# A nanobody against the bacterial UPF0237 protein A2008_03890

The binder covers a patch of the UPF0237 protein A2008_03890 made of helical segments and adjoining loops. Two leucines and a phenylalanine offer nonpolar surface, amid asparagines, serines, lysines and glutamates.

Target: MDGQDRVVVCVIGVNRVGIVSKVSTVVSELNASILDISQTLIGDLFSMIMIIDVAKSNLEFKFLREKLETAGNEMGVKAIVLHENTFRYMHRV

Starting nanobody: DVQLVESGGGLVQPGGSLRLSCAASGDTSSINRMGWYRQAPGKQRELVATIFRRGVTVYADSVKGRFTISRDNAKNTVYLQMNSLRPEDTAVYYCNAYSDSESRGAQDYWGQGTLVTVSS

Co-folded model of the target and the binder:
């Protein structure tokens, strides 16, 4: 079923070494796979969207979100974590 | 197949401690996490704590700071140290192992459960 096991991680904050590495490591430790990453810098502001497949994590979304949010906090950035159904639902007519 | 054997449940007073153990045997090579769920009478089974192969731990909010999950990889055994126990921790505690292999796909394995009663 397309998209049921996808999570979007949006990261924003002041750029510092190791943000992508930290988030990617947590994703791997939760037995999830990165499907796509898009990132940019605007001055010293870091912005990233990461799409991950969490099918093999077999963990309720709230726990995945908490771990990824904590990874952001440890790096001094904000991680906003959304299940794919949330943003697909927002686009319904 | 994987077989799980729990131990360590019992009756304890509020504020007390218990340590649960769960030993995995059989085809353990594809296990990617092990942990504990609990079910109180009339309630749904809920995650208590789990530990992934690479060591990441996840806890329910209700047990953070009181319970600690740990693992002995040589023995394929996970432990749950439960401190500062409360009456609301009373439940049957089930060991769980999740495996995912290309040959058999995703599989959840469950122990038979061990009763923890916290009562004065």
């Amino acid at each position: 079923m397309d998209g049921q096991d996808r999570v979007v991680v949006c990261v924003i904050g002041v750029n510092r070494v190791g943000i992508v590495s930290k988030v990617s490591t947590v994703v791997s430790e939760l037995n999830a796979s990165i499907l796509d990453i898009s990132q940019t810098l605007i001055g010293d502001l870091f912005s990233m969207i990461m799409i991950i497949d969490v099918a093999k994590s077999n963990l309720e979304f709230k726990f995945l979100r908490e771990k990824l949010e904590t990874a952001g906090n440890e790096m001094g950035v904000k991680a906003i974590v959304l299940h794919e159904n949330t943003f697909r639902y927002m686009h319904r007519v | 197949d994987v077989q799980l054997v729990e131990s360590g449940g019992g009756l304890v007073q509020p504020g007390g401690s218990l340590r649960l153990s769960c030993a995995a045997s059989g085809d353990t090579s594809s296990i990617n996490r092990m942990g504990w769920y609990r079910q109180a009478p009339g309630k749904q089974r809920e995650l208590v704590a789990t530990i992934f192969r690479r060591g990441v731990t996840v806890y329910a909010d209700s047990v953070k700071g009181r319970f600690t999950i740990s693992r002995d990889n040589a023995k394929n055994t996970v432990y749950l140290q439960m401190n500062s126990l409360r009456p609301e921790d009373t439940a049957v505690y089930y060991c769980n192992a999740y495996s995912d292999s290309e040959s058999r796909g995703a599989q959840d394995y469950w122990g038979q459960g061990t009763l923890v009663t916290v009562s004065s």

Numbering runs sequentially along each chain, without an antibody numbering scheme. All structures here are computed, so every effect on binding is a prediction rather than a measurement.

## The loops facing target Asn31, Lys56 and Asn58

What does N32D+F52Y+Y98F+D100V do to the starting design?

Prediction: It strongly destabilizes the complex. In the starting design, binder Asn32 rests against target Asn31 and hydrogen-bonds to the Lys56 backbone. Binder Phe52 lies on target Leu30, Asn31 and Leu59, while binder Tyr98 and Asp100 touch target Asn58 and Lys56, respectively. The candidate has no reliable placement, and no single substitution can be blamed.

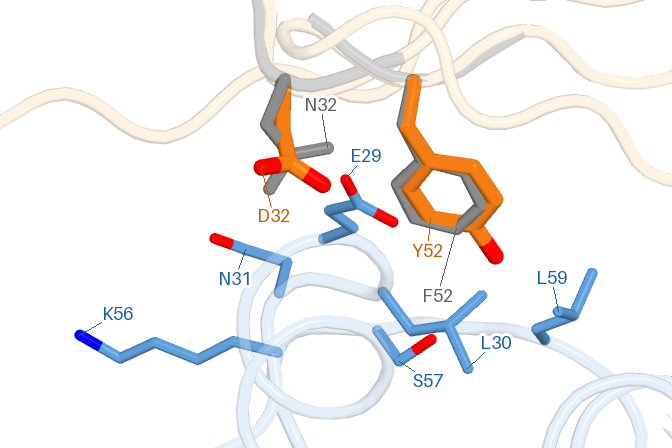
F52Y and N32D near target Leu30, Asn31 and Lys56, with old side chains gray, new ones orange and target residues blue. These views use one predicted model apiece and draw its polar contacts as dashes; the text goes by what most predictions agree on, which may be fewer bonds.

How does N32D+R33W+R54F+Y98R fare?

Prediction: This candidate also destabilizes the complex greatly, leaving its position uncertain. Binder Arg33 in CDR1 originally hydrogen-bonds to the backbone of target Ser57 and Asn58, and binder Arg54 in CDR2 to target Ser28. Aromatic replacements may be unable to keep these bonds, though the other substitutions could matter as much.

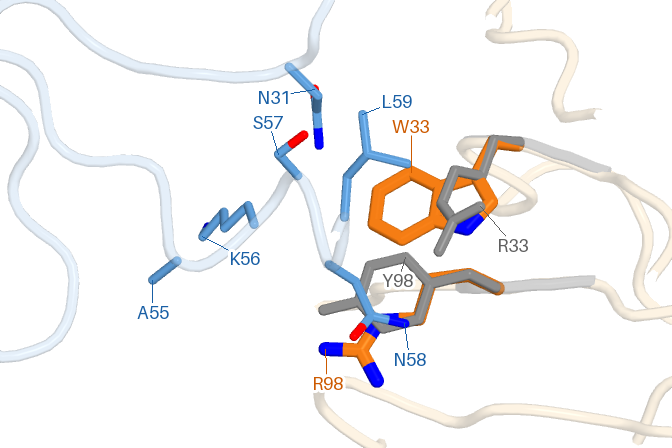
R33W and Y98R near target Lys56, Ser57 and Asn58.

What about the pair N32D+D100F?

Prediction: The complex is sharply destabilized, with no dependable binding mode. Aspartate at 32 cannot donate a side-chain hydrogen bond as asparagine can, and phenylalanine at 100 removes a negative charge beside target Lys56. Either could be responsible. The starting design remains the best design so far.

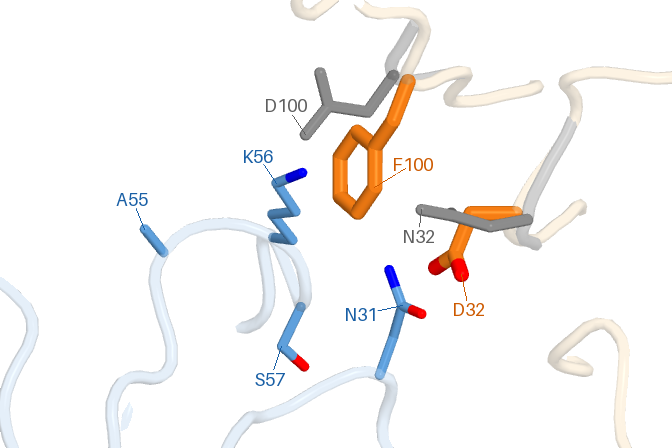
D100F and N32D near target Asn31 and Lys56.

Does Q107Y, in CDR3, make a difference?

Prediction: Stability is essentially unchanged. Neither glutamine nor tyrosine keeps a steady contact with the target, so the ring apparently has nothing to lean on. Gln107 stays.

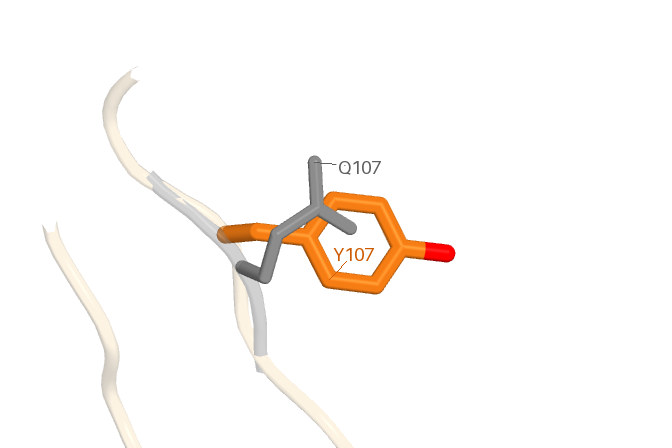
Q107Y, with no target residue close enough to draw.

## Target Asn58 and the neighboring helices

What follows from V56L+Y98H?

Prediction: The pair stabilizes the complex. Binder Val56 in CDR2 touches only target Glu29, whereas the longer leucine also reaches Leu30 and Lys67. In CDR3, His98 keeps the tyrosine's contact with target Asn58 and adds hydrogen bonds to that residue and to the target's Lys56 backbone. Wider packing and new polar bonds could both contribute. This becomes the best design so far.

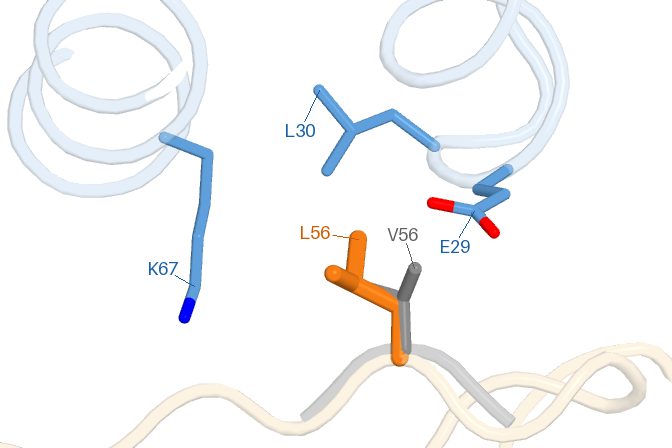
V56L beside target Glu29, Leu30 and Lys67.

On that new background, what does R33F do?

Prediction: It destabilizes the complex severely, and the binder has no convincing placement. Phenylalanine cannot reproduce the bonds from Arg33 to the backbone of target Ser57 and Asn58. With only one substitution, the loss belongs to position 33.

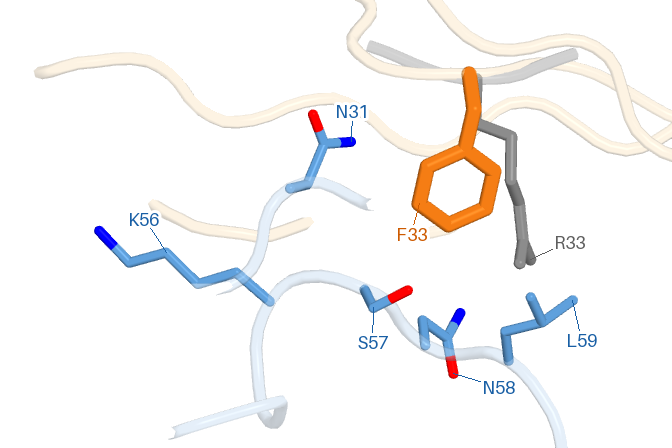
R33F near target Ser57 and Asn58.

And R33F+F52I together?

Prediction: Again the complex is heavily destabilized and its arrangement unclear. Isoleucine replaces the ring lying on target Leu30, Asn31 and Leu59. Since R33F is so damaging alone, this says little about position 52.

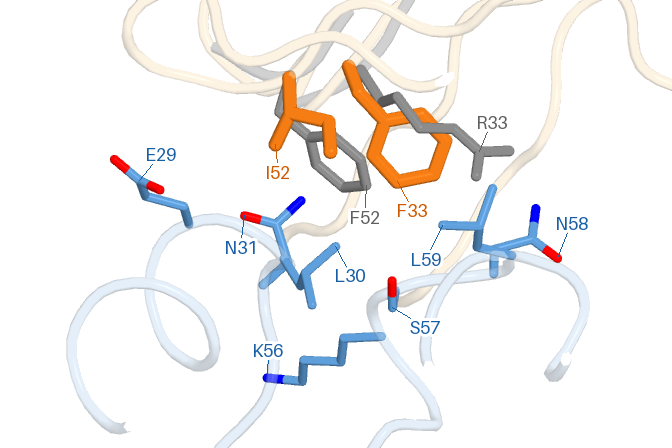
F52I and R33F near target Leu30, Asn31, Asn58 and Leu59.

How does R33L compare with the best design so far?

Prediction: Leucine greatly destabilizes the complex, and no reliable placement emerges. It is smaller than phenylalanine but equally unable to hydrogen-bond through its side chain, which points to lost polar chemistry more than an awkward ring.

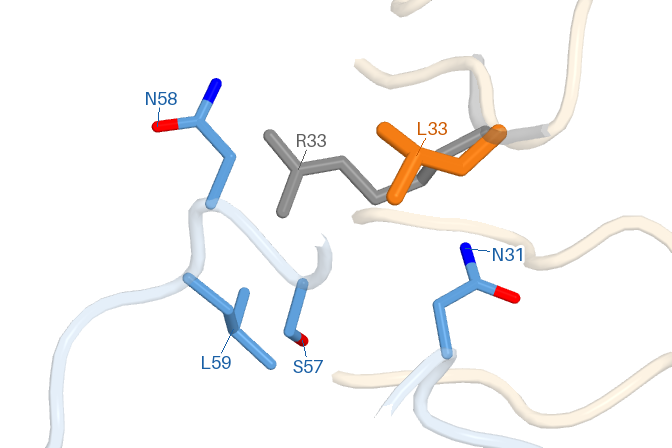
R33L near target Ser57, Asn58 and Leu59.

What is the effect of R33D+T50Q+L56K+Y59D?

Prediction: A large destabilization follows, with the new contacts unresolved. Aspartate at 33 would offer acceptors to backbone that probably needs donors, and lysine at 56 would bring positive charge near target Lys67. Binder Thr50 and Tyr59 only graze target Leu59 and Phe63, respectively. The four effects cannot be separated.

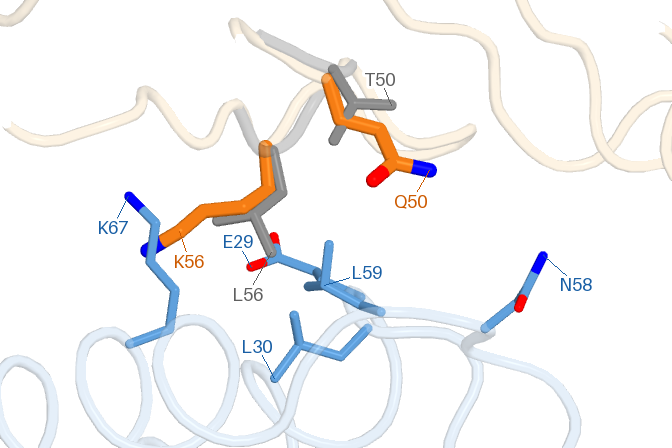
L56K and T50Q near target Glu29, Leu30, Leu59 and Lys67.

Where does R33Y+L56S+V58Y+D108R lead?

Prediction: It markedly destabilizes the complex, giving no trustworthy arrangement. Besides replacing Arg33, it shortens Leu56 and removes the hydrogen bond from binder Asp108 to target Asn58. Tyrosine may also crowd the spot where binder Val58 meets target Leu59, Phe63 and Lys67.

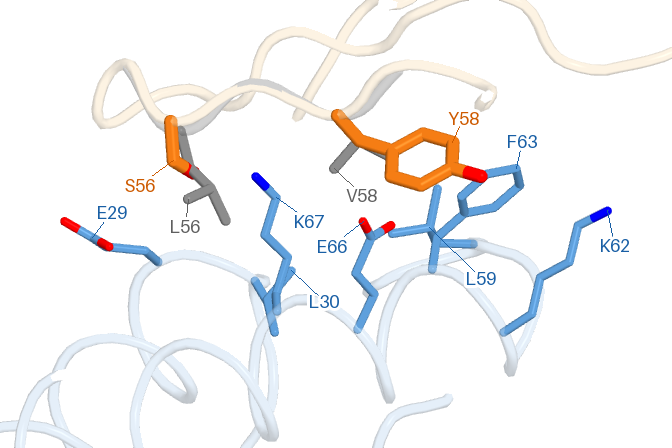
V58Y and L56S near target Leu30, Leu59, Phe63 and Lys67.

What happens with R33K?

Prediction: Lysine stabilizes the complex. Arginine bonds to the backbone of target Ser57 and Asn58, while lysine concentrates on Asn58, bonding to both its backbone and side chain and lying against it. Binder Asp108 loses its own bond to Asn58, yet the design improves. Lysine keeps the charge and hydrogen-bond donation, and its smaller tip may fit better. Lys33 is carried forward.

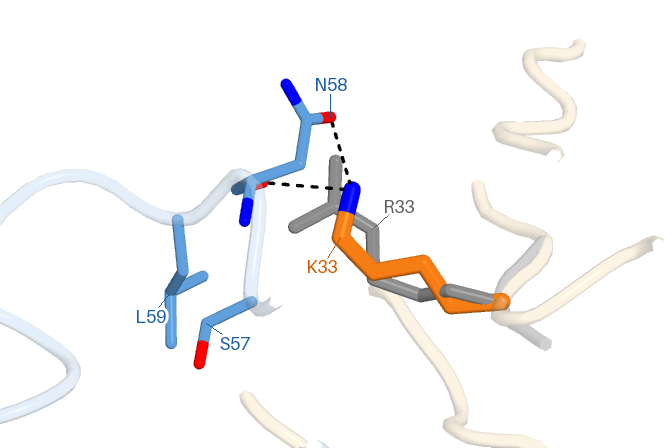
R33K beside target Ser57, Asn58 and Leu59.

How does K33A+F52Y+V58F+H98R turn out?

Prediction: The complex is strongly destabilized, with no credible placement. Alanine cannot make the bonds of Lys33, and His98, the binder's other hydrogen-bond partner for target Asn58, is replaced too. Larger side chains at 52 and 58 might also disturb the packing around target Leu59.

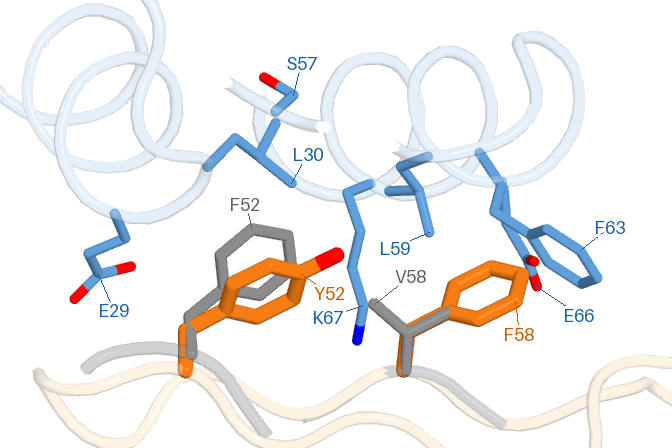
F52Y and V58F near target Leu30, Leu59 and Phe63.

## The polar contacts of CDR2 and CDR1

What comes of R54K+T57R+A106G+D108N?

Prediction: Together they stabilize the complex, although the contacts do not explain why. Binder Lys54, like the arginine, hydrogen-bonds to target Ser28 and rests on Glu29. Position 57 keeps its backbone bond to target Lys67. In CDR3, position 106 still has no steady contact, and 108 still just brushes target Asn58. All four enter the best design so far.

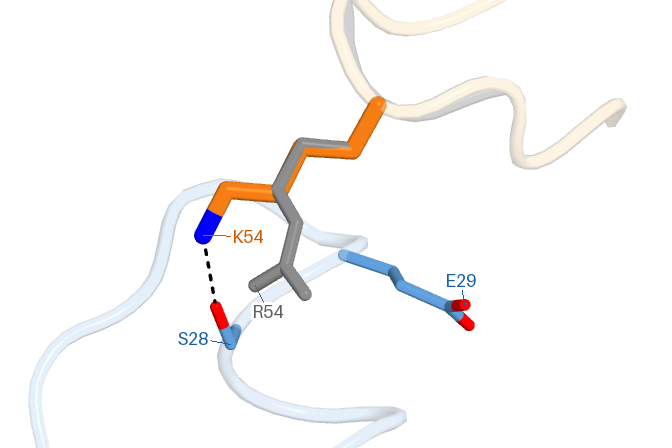
R54K beside target Ser28 and Glu29.

What does F52Y+K54H do?

Prediction: It destabilizes the complex greatly, and the binding mode becomes uncertain. Tyrosine adds a hydroxyl where Phe52 meets target Leu30, Asn31 and Leu59. Histidine, shorter than lysine and usually neutral, may miss target Ser28 and lose the attraction to Glu29. Every candidate carrying F52Y fares badly, but none carries it alone.

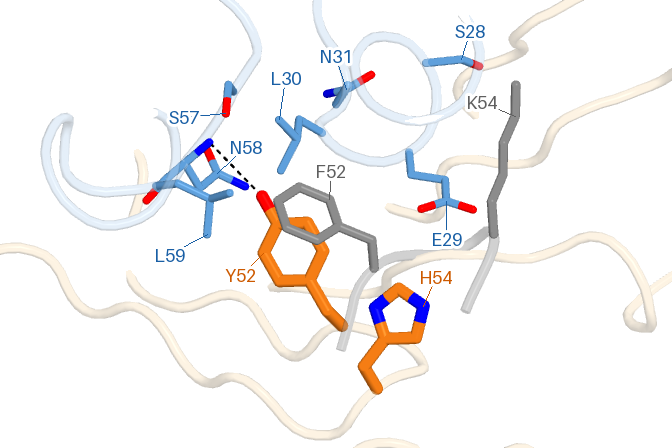
F52Y and K54H near target Ser28, Glu29, Leu30 and Leu59.

What does the charge reversal R57E bring?

Prediction: Stability stays about the same. Binder position 57 bonds to target Lys67 through its backbone with threonine, arginine or glutamate, which probably explains the tolerance. Arg57 stays.

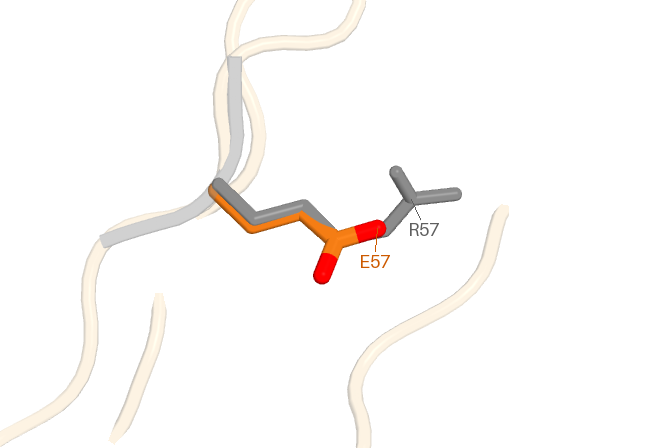
R57E, with no target residue close enough to draw.

What is the outcome of K33G?

Prediction: Glycine destabilizes the complex severely, and no reliable placement remains. It removes the side chain that bonds to and rests on target Asn58. Since glycine cannot crowd anything, simply making room here appears insufficient. Lys33 is kept.

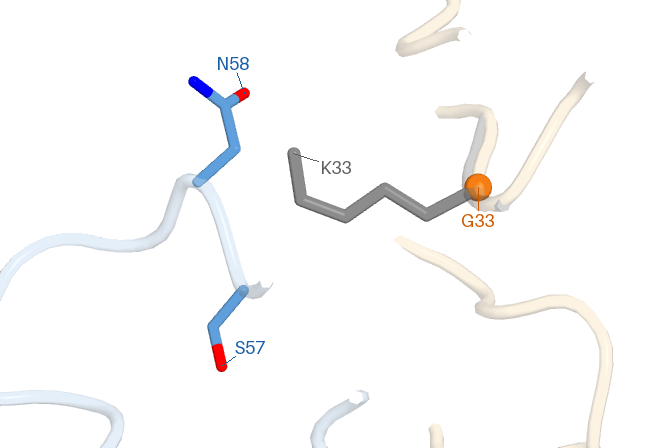
K33G near target Ser57 and Asn58.

## The whole interface

The best design overall carries R33K+R54K+V56L+T57R+Y98H+A106G+D108N. It is predicted to form a far more stable complex than the starting design, with moderate confidence in the modeled interface.

Final nanobody: DVQLVESGGGLVQPGGSLRLSCAASGDTSSINKMGWYRQAPGKQRELVATIFRKGLRVYADSVKGRFTISRDNAKNTVYLQMNSLRPEDTAVYYCNAHSDSESRGGQNYWGQGTLVTVSS

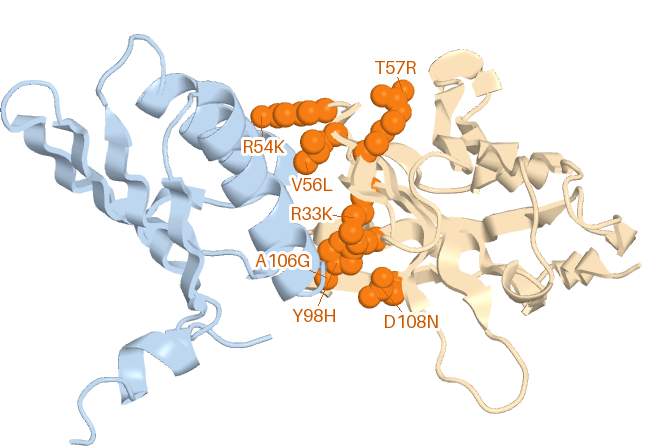
The final complex, with the target pale blue, the binder pale orange and side chains that differ from the start as orange spheres.

The predictions most clearly favor a long, positively charged hydrogen-bond donor at binder position 33, facing target Asn58. Lysine does better than arginine, while phenylalanine, leucine and glycine are each very costly alone.

They also favor designs with nonpolar Phe52, Leu56 and Val58 across target Leu30, Leu59 and Phe63, with framework Leu47 also on Phe63. Around these, binder Asn32 bonds to the target's Lys56 backbone, and Lys54 to target Ser28. Binder His98 rests on target Asn58, though its earlier hydrogen bonds are absent from the final model. Binder Asp100 and Lys64 form salt bridges with target Lys56 and Glu66, respectively. Binder Asp61 sits near the like charge of Glu66, a possible repulsion left untested.

Positions 57 and 107 tolerate the single substitutions tried. Above all, the predictions argue against losing the basic side chain at 33. They also suggest caution with aspartate at 32, tyrosine at 52 and aromatic rings at 58, although these appear only in combinations.